A tryptophan on a β-strand, flanked by proline and leucine and close to a glutamate-bearing helix, marks this site on the DUF1499 domain-containing protein from an unclassified Curtobacterium. The binder was a nanobody, numbered sequentially along its chain. All structures and outcomes here were computed, and none was tested experimentally.

Target sequence: MRSSPWPSPASDEVEFRASAVLDVRRADEPVEALGARAIREALARPGWTHVVADQPWLYADDNEGRVLEALYEDCGICVNLTRFLLSTGSVIVDLQMRASVRDRFRVESLFEMIAGSLSVQEDR

Starting nanobody: EVQVVESGGGLVQPGGSLRLSCAASGFTYDSDYDNLAWYRQAPGNQHERVAIINERGRTAYPDSVKGRFTISRDNAKNTGYLQMNSLKSEDTAVYYCARADLGNRRGGLGQYWGQGTQVTVSS

Here is the predicted structure of the unmutated complex.
Amino acid sequence: MRSSPWPSPASDEVEFRASAVLDVRRADEPVEALGARAIREALARPGWTHVVADQPWLYADDNEGRVLEALYEDCGICVNLTRFLLSTGSVIVDLQMRASVRDRFRVESLFEMIAGSLSVQEDR
Amino acid sequence: EVQVVESGGGLVQPGGSLRLSCAASGFTYDSDYDNLAWYRQAPGNQHERVAIINERGRTAYPDSVKGRFTISRDNAKNTGYLQMNSLKSEDTAVYYCARADLGNRRGGLGQYWGQGTQVTVSS
Repeated sequence: MRSSPWPSPASDEVEFRASAVLDVRRADEPVEALGARAIREALARPGWTHVVADQPWLYADDNEGRVLEALYEDCGICVNLTRFLLSTGSVIVDLQMRASVRDRFRVESLFEMIAGSLSVQEDR
Repeated sequence: EVQVVESGGGLVQPGGSLRLSCAASGFTYDSDYDNLAWYRQAPGNQHERVAIINERGRTAYPDSVKGRFTISRDNAKNTGYLQMNSLKSEDTAVYYCARADLGNRRGGLGQYWGQGTQVTVSS
């Protein structure tokens, strides 16, 4: 008498889908403030959040910014957020990459390639 | 696993020079995108980043040390350096090396710090 009382959901109903989302917005604060804002946004989520890293980062084309890493819970799943923030003085580039901690090693090379391609040219 | 050890600190007179070293071990050089930075912290103060270098050799410095400090790296030795010239009493602090890489982490963004090395500039 071993039957599941629940139908098995489709495999991706309880999974966290990895993502990389790029946002570009007009700069509204100095680059030094980007880390504190990113931390506040991460901590504003419901549930627990643990900020693992927040550090300066020097991007291609000598653009300075920050890299933030946080772990948080989404519906029982531990999610890694790695967020790349860069300012050109006129725009802020914000790349947010998410994956469950379980899947992170499987997508790490892809995330590295996406992040390593990050560059902004404003020579006009 | 990954270990970072700073060295080269000491006592120096104003106007003098020191070269700090940051030796890392357990780090794989298969990382395609990394940054190495030097921070300092004086008693009662927040830490301050004084130099950063990326995998392509680009560097950045705050105005407080620009022109006096030079960061470099030797990837074959897995070692970073901070050349500090024209030292001033306000440069007195514990100096920490931080290493971070993307995509090649053990449990997230790999950020590693050493125990620090004391630099004292006394007149």

Each variant was built on the best design so far, the template, and compared with it. Mutated residues always belong to the binder, and their contact partners to the target.

The first variant changed Ala100 to Leu, Arg105 to Asp and Gly108 to Leu in CDR3. The alanine and glycine hardly reached the target, while Arg105 lay against Arg104 and made a backbone hydrogen bond to Glu108. It was a better predicted binder and became the template. Leu100 packed against Pro56 and Trp57, Leu108 met Glu69, and Asp105 had no steady partner. Added packing and relief of charge repulsion could both have helped.

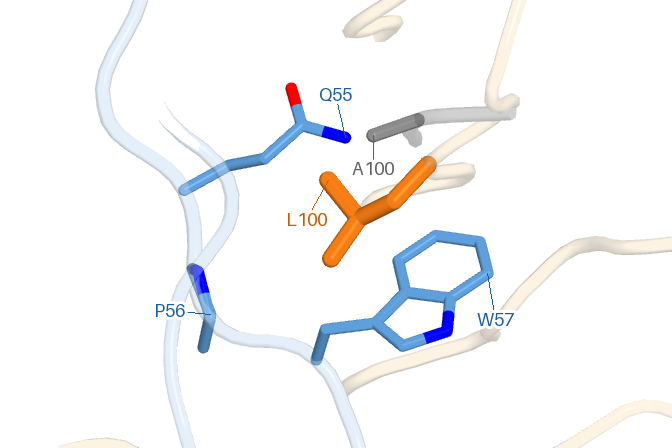
Ala100 to Leu, with the old side chain gray, the new one orange, and target Gln55, Pro56 and Trp57 blue. In every panel, a dashed line is a polar contact in that particular model; the discussion ignores those that don't recur across predictions.

Next came Asn35 to Phe in CDR1 and Gly107 to Lys in CDR3. Asn35 had rested on Trp57 and hydrogen-bonded to the Leu58 backbone, while Gly107 skimmed Glu69 and the helix. The variant scored far below the template. It could not be placed reliably, perhaps because neither position had room for a large side chain.

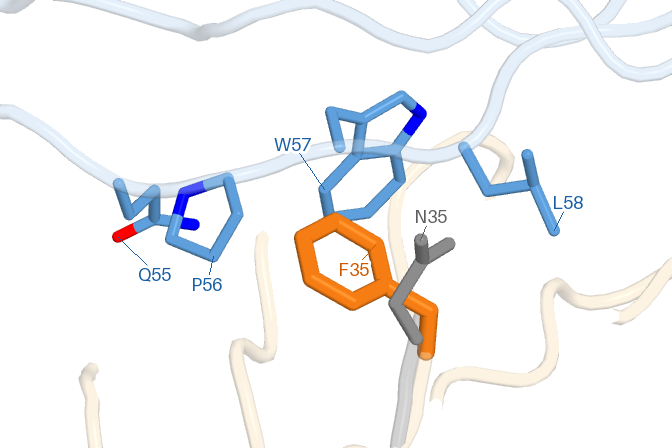
Asn35 to Phe, overlaid on the template's pose, beside target Trp57 and Leu58.

Tyr33 to Asp (CDR1) and Arg58 to Glu (CDR2) were combined with Gly103 to Arg and Asn104 to Leu (CDR3). Tyr33 had covered Glu112, Met113 and Gly116, Arg58 formed a salt bridge with Asp62, Gly103 grazed the helix, and the Asn104 backbone bonded to Glu108. The set was predicted to be neutral and was not kept. Asp33 moved to Trp57, Leu104 met Glu112, and Arg103 found no lasting partner. Glu58 bonded to the Asp61 backbone, a gain possibly offset by repulsion from Asp61 and Asp62.

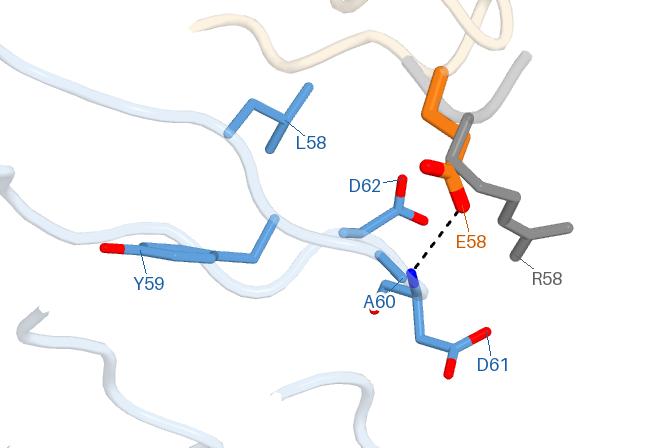
Arg58 to Glu near target Ala60, Asp61 and Asp62.

Asn104 to Leu was tried again, with Arg56 to Leu in CDR2 and Asp101 to Asn in CDR3. Arg56 had hydrogen-bonded to the Gly116 backbone, and Asp101 lay loosely by Gln55 and Trp57. The modelled interaction got weaker. All three replacements made only glancing contact, so losing the bonds to Gly116 and Glu108 was a likely cause.

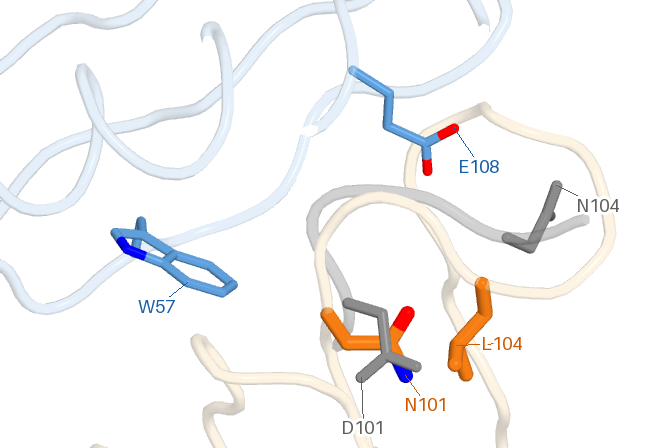
Asn104 to Leu and Asp101 to Asn, with target Trp57 and Glu108.

Tyr33 to Lys, at the helix contact, was paired with Leu109 to Asp in CDR3. Leu109 had lain across Ala53, Gln55, Val67 and Glu69, its backbone bonded to the last. The pair was predicted to be deleterious. Lys33 gained a salt bridge with Glu112, but Asp109 merely brushed Val52. A carboxylate probably suited this partly greasy, partly acidic surface poorly.

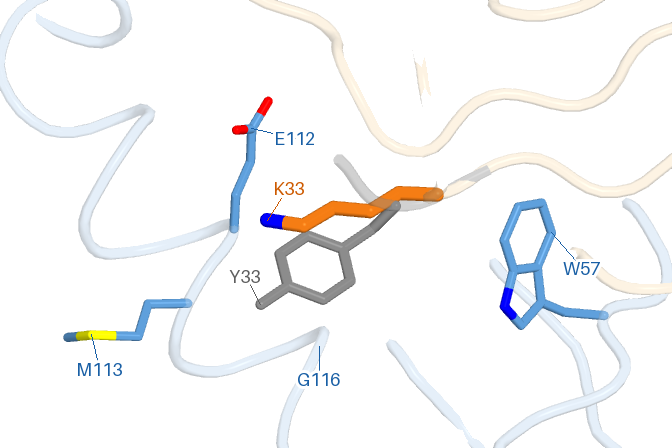
Tyr33 to Lys among target Trp57, Glu112, Met113 and Gly116.

Another variant carried Asp32 to Asn, Arg56 to Leu, Leu102 to Phe and Gln111 to Phe. In CDR3, Leu102 had packed against Trp57, Phe84 and Glu112. Asp32 and Gln111 made only light contacts, and Arg56 held Gly116. This was a poorer predicted binder. Phe102 reached further, to Met97, Phe111 and Ala115, the Asn32 backbone bonded to Glu112, and binder Phe111 met Gln55. The lost hydrogen bonds from binder Arg56 and Asn104 may have outweighed those gains.

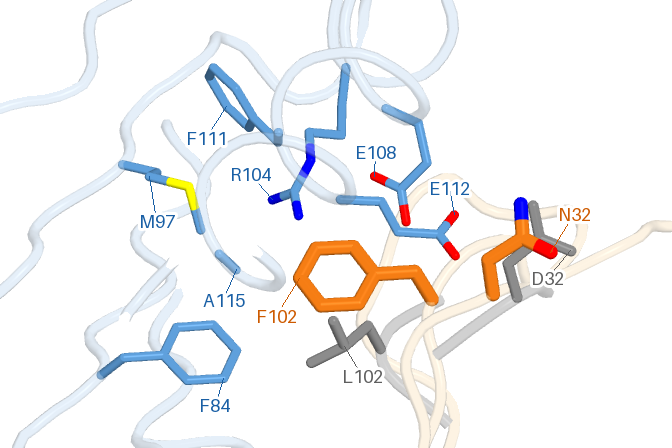
Leu102 to Phe and Asp32 to Asn, with target Phe84, Met97, Phe111 and Glu112.

Tyr33 to Ser and Gly103 to Ser replaced a ring lying on the helix and a glycine scarcely touching it. Together they were predicted to strengthen binding, and both were carried forward. Ser33 contacted Glu112 and Ser103 contacted Glu108, while binder Leu102 reached Phe111 and the Asp101 backbone bonded to Gln55. The benefit may have come from CDR3 settling differently.

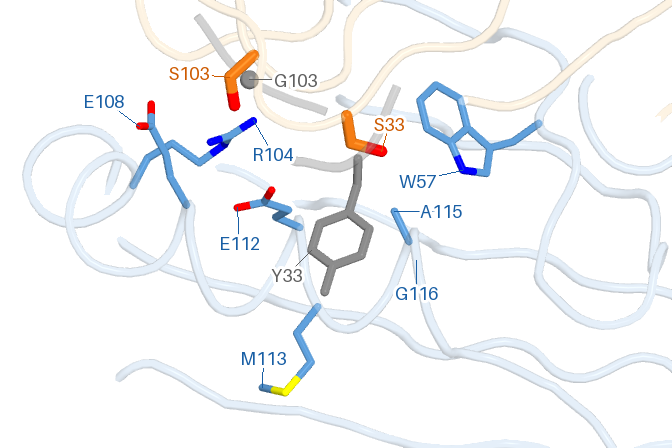
Tyr33 to Ser and Gly103 to Ser, with target Glu108, Glu112 and Gly116.

Ser33 to Arg and Leu102 to Ile followed. Both old residues had touched Glu112, the leucine also meeting Phe111 and Ala115. The variant scored about level with the template, which stayed. Arg33 stretched across Trp57 and the helix, and Ile102 added Trp57, Val67 and a backbone bond to Arg104. The contacts did not explain the lack of improvement.

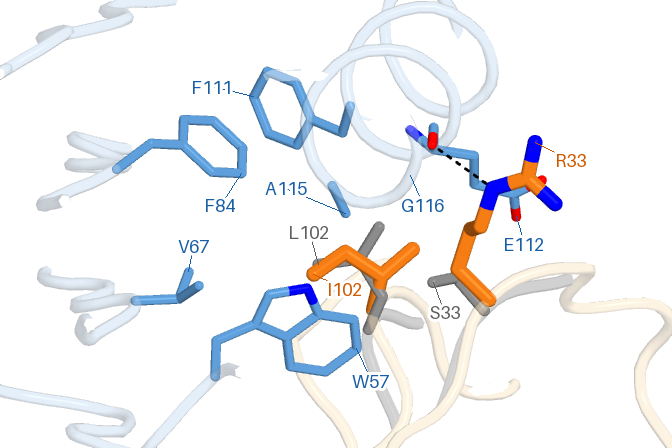
Leu102 to Ile and Ser33 to Arg, with target Trp57, Val67, Glu112 and Ala115.

Arg56 to Gln, Ala60 to Arg and Gln111 to Tyr were made together. Besides the Arg56 bond to Gly116, these positions had supplied Ala60's packing against Leu58 and Glu64, and Gln111's hydrogen bonds to Asp54 and Gln55. The result was a far poorer predicted binder, with no dependable pose. Crowding where the small CDR2 alanine had been and lost hydrogen bonds were both plausible causes.

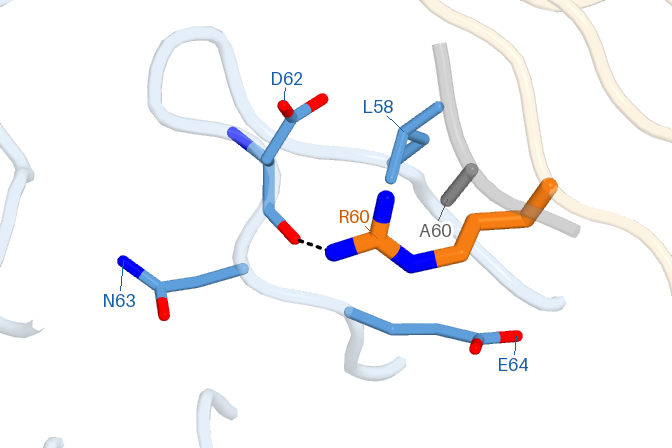
Binder Ala60 to Arg beside target Leu58, Asp62 and Glu64.

The next mutations were Glu55 to Asp, Asp101 to Tyr and Gly110 to Ala. Glu55 had grazed Gly116, the Asp101 backbone bonded to Gln55, and Gly110 brushed that same glutamine. The modelled interaction got much weaker. Tyr101 and Ala110 kept the old contacts, while Asp55 had no steady one. Elsewhere, binder Arg56 lost its bond to Gly116, and Leu102 and Leu108 lost some packing, suggesting an indirect effect on loop shape.

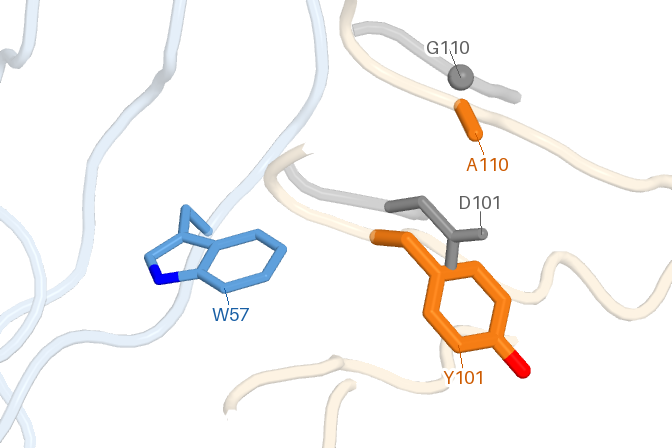
Asp101 to Tyr and Gly110 to Ala, with target Trp57.

Arg56 to Met and Arg58 to Val removed the CDR2 arginines that had engaged Gly116 and Asp62. This was predicted to be strongly deleterious, and no convincing complex emerged. Losing both positive charges against an acidic surface may have been too costly.

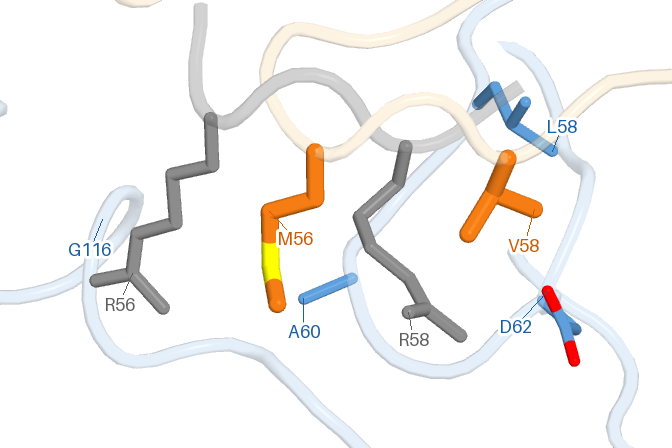
Arg58 to Val and Arg56 to Met, with target Leu58, Ala60, Asp62 and Gly116.

Asn54 to Tyr, Arg56 to His and Leu108 to Phe introduced three rings. Asn54 in CDR2 had hydrogen-bonded to the Leu58 backbone and Arg56 to that of Gly116, while Leu108 leaned on Val52 and Glu69. The variant scored far below the template. Its placement was uncertain, but the rings may have fitted badly where backbone hydrogen bonds had been.

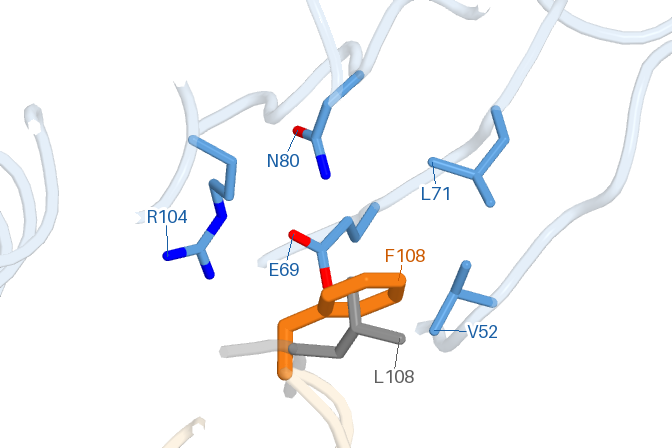
Leu108 to Phe, overlaid on the template's pose, near target Val52 and Glu69.

Ser33 to Phe and Arg58 to Val then came with two reversions, Ser103 to Gly and Leu108 to Gly. The serines had touched Glu112 and Glu108, Arg58 paired with Asp62, and Leu108 met Val52 and Glu69. This variant scored above the template and replaced it. Phe33 packed against Glu112 and Gly116, Val58 against Leu58 and Asp62, and the Gly108 backbone bonded to target Glu108. Gly103 made little contact, but binder Tyr29 newly engaged Phe105, Glu108 and Glu112, so a broader CDR1 grip on the helix probably contributed. The Asp62 salt bridge was dispensable here, which cast suspicion on Arg56 to Met in the earlier pairing with Val58.

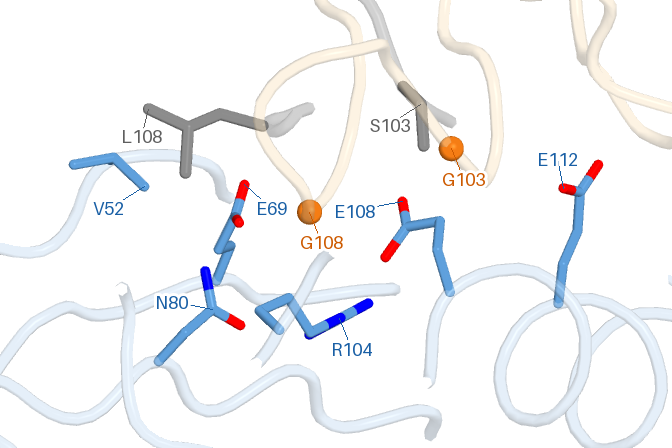
Leu108 to Gly and Ser103 to Gly, with target Val52, Glu69, Glu108 and Glu112.

Within CDR1, Ser31 to Asn, Asp32 to Ile and Asn35 to Asp were tried next. Ser31 and the Asp32 backbone had bonded to Glu112, and Asn35 to the Leu58 backbone. The set was predicted to weaken binding greatly and gave no trustworthy pose. Aspartate lacks asparagine's side-chain hydrogen-bond donor, which may have mattered, although disruption around Glu112 was also possible.

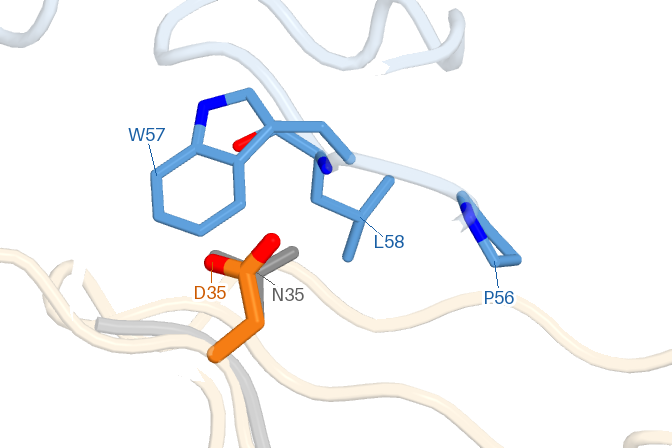
Asn35 to Asp, overlaid on the template's pose, beside target Pro56, Trp57 and Leu58.

Phe33 to Asn was combined with Gly107 to Ser and Gln111 to Phe. Phe33 had lain on the helix, Gly107 skimmed it, and Gln111 bonded to the Val52 backbone while touching Ala53. This was a much poorer predicted binder. With no reliable structure, lost packing, crowding at the glycine and the missing glutamine bond all remained candidate reasons.

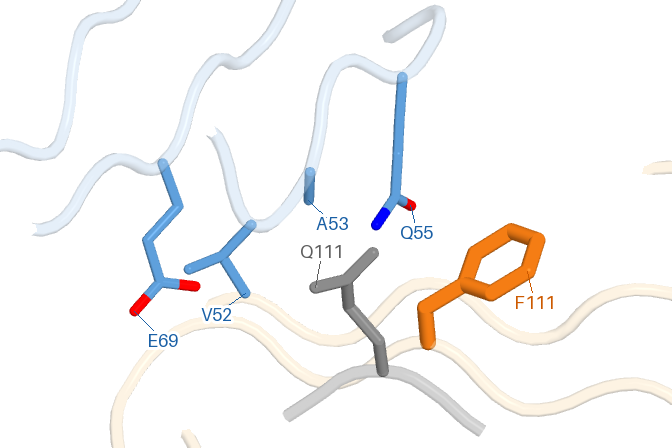
Gln111 to Phe near target Val52, Ala53, Gln55 and Glu69.

Phe33 to Tyr came with Asp34 to Tyr and Asp105 to Leu. Phe33 had covered Glu112 and Gly116, while the aspartates lightly touched Trp57 and Phe105, respectively. The modelled interaction got weaker, and the pose shifted. Tyr33 spread onto Trp57 and Phe84, Leu105 met Glu108 and Phe111, and Tyr34 added little. Binder Tyr29 lost its hold on the helix, which possibly cost more than the new packing returned.

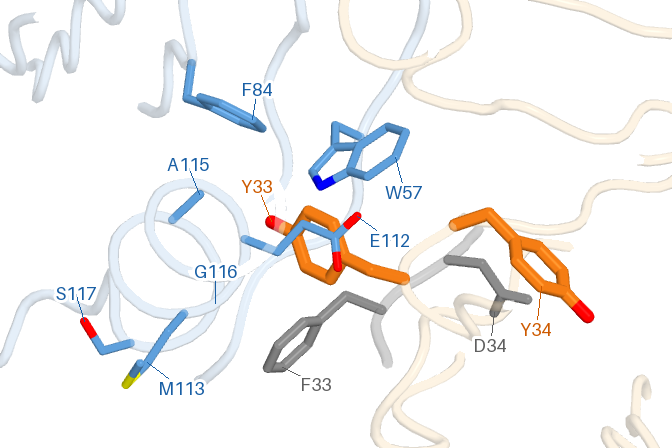
Phe33 to Tyr and Asp34 to Tyr, with target Trp57, Phe84, Glu112 and Gly116.

The best design overall was therefore the template carrying Phe33 and Val58, a far better predicted binder than the start. Its net mutations were Tyr33 to Phe, Arg58 to Val, Ala100 to Leu and Arg105 to Asp.

Final nanobody: EVQVVESGGGLVQPGGSLRLSCAASGFTYDSDFDNLAWYRQAPGNQHERVAIINERGVTAYPDSVKGRFTISRDNAKNTGYLQMNSLKSEDTAVYYCARLDLGNDRGGLGQYWGQGTQVTVSS

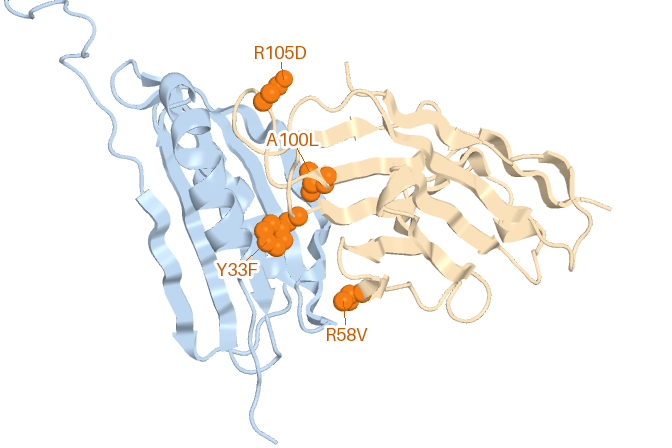
The final complex, with the target pale blue, the binder pale orange, and side chains that differ from the start as orange spheres.

For this target, the predictions favored aliphatic side chains at binder positions 100, 102 and 109, covering target Trp57, Phe84 and Val67. They also favored binder Tyr29 and Phe33 against the helix, with CDR1 hydrogen bonds to target Glu112, although position 33 accepted quite different residues and position 58 needed no charge. Every variant that replaced binder Asn35, Arg56, Asp101, Gly107 or Gln111 scored lower, always alongside other mutations, so keeping them was the safer choice without any being shown essential. With the same caveat, the predictions argued against a positive charge at binder position 105 beside target Arg104, an acid at position 109, and aromatic rings in place of the binder amides at 35, 54 and 111 that hydrogen-bonded to the target's backbone.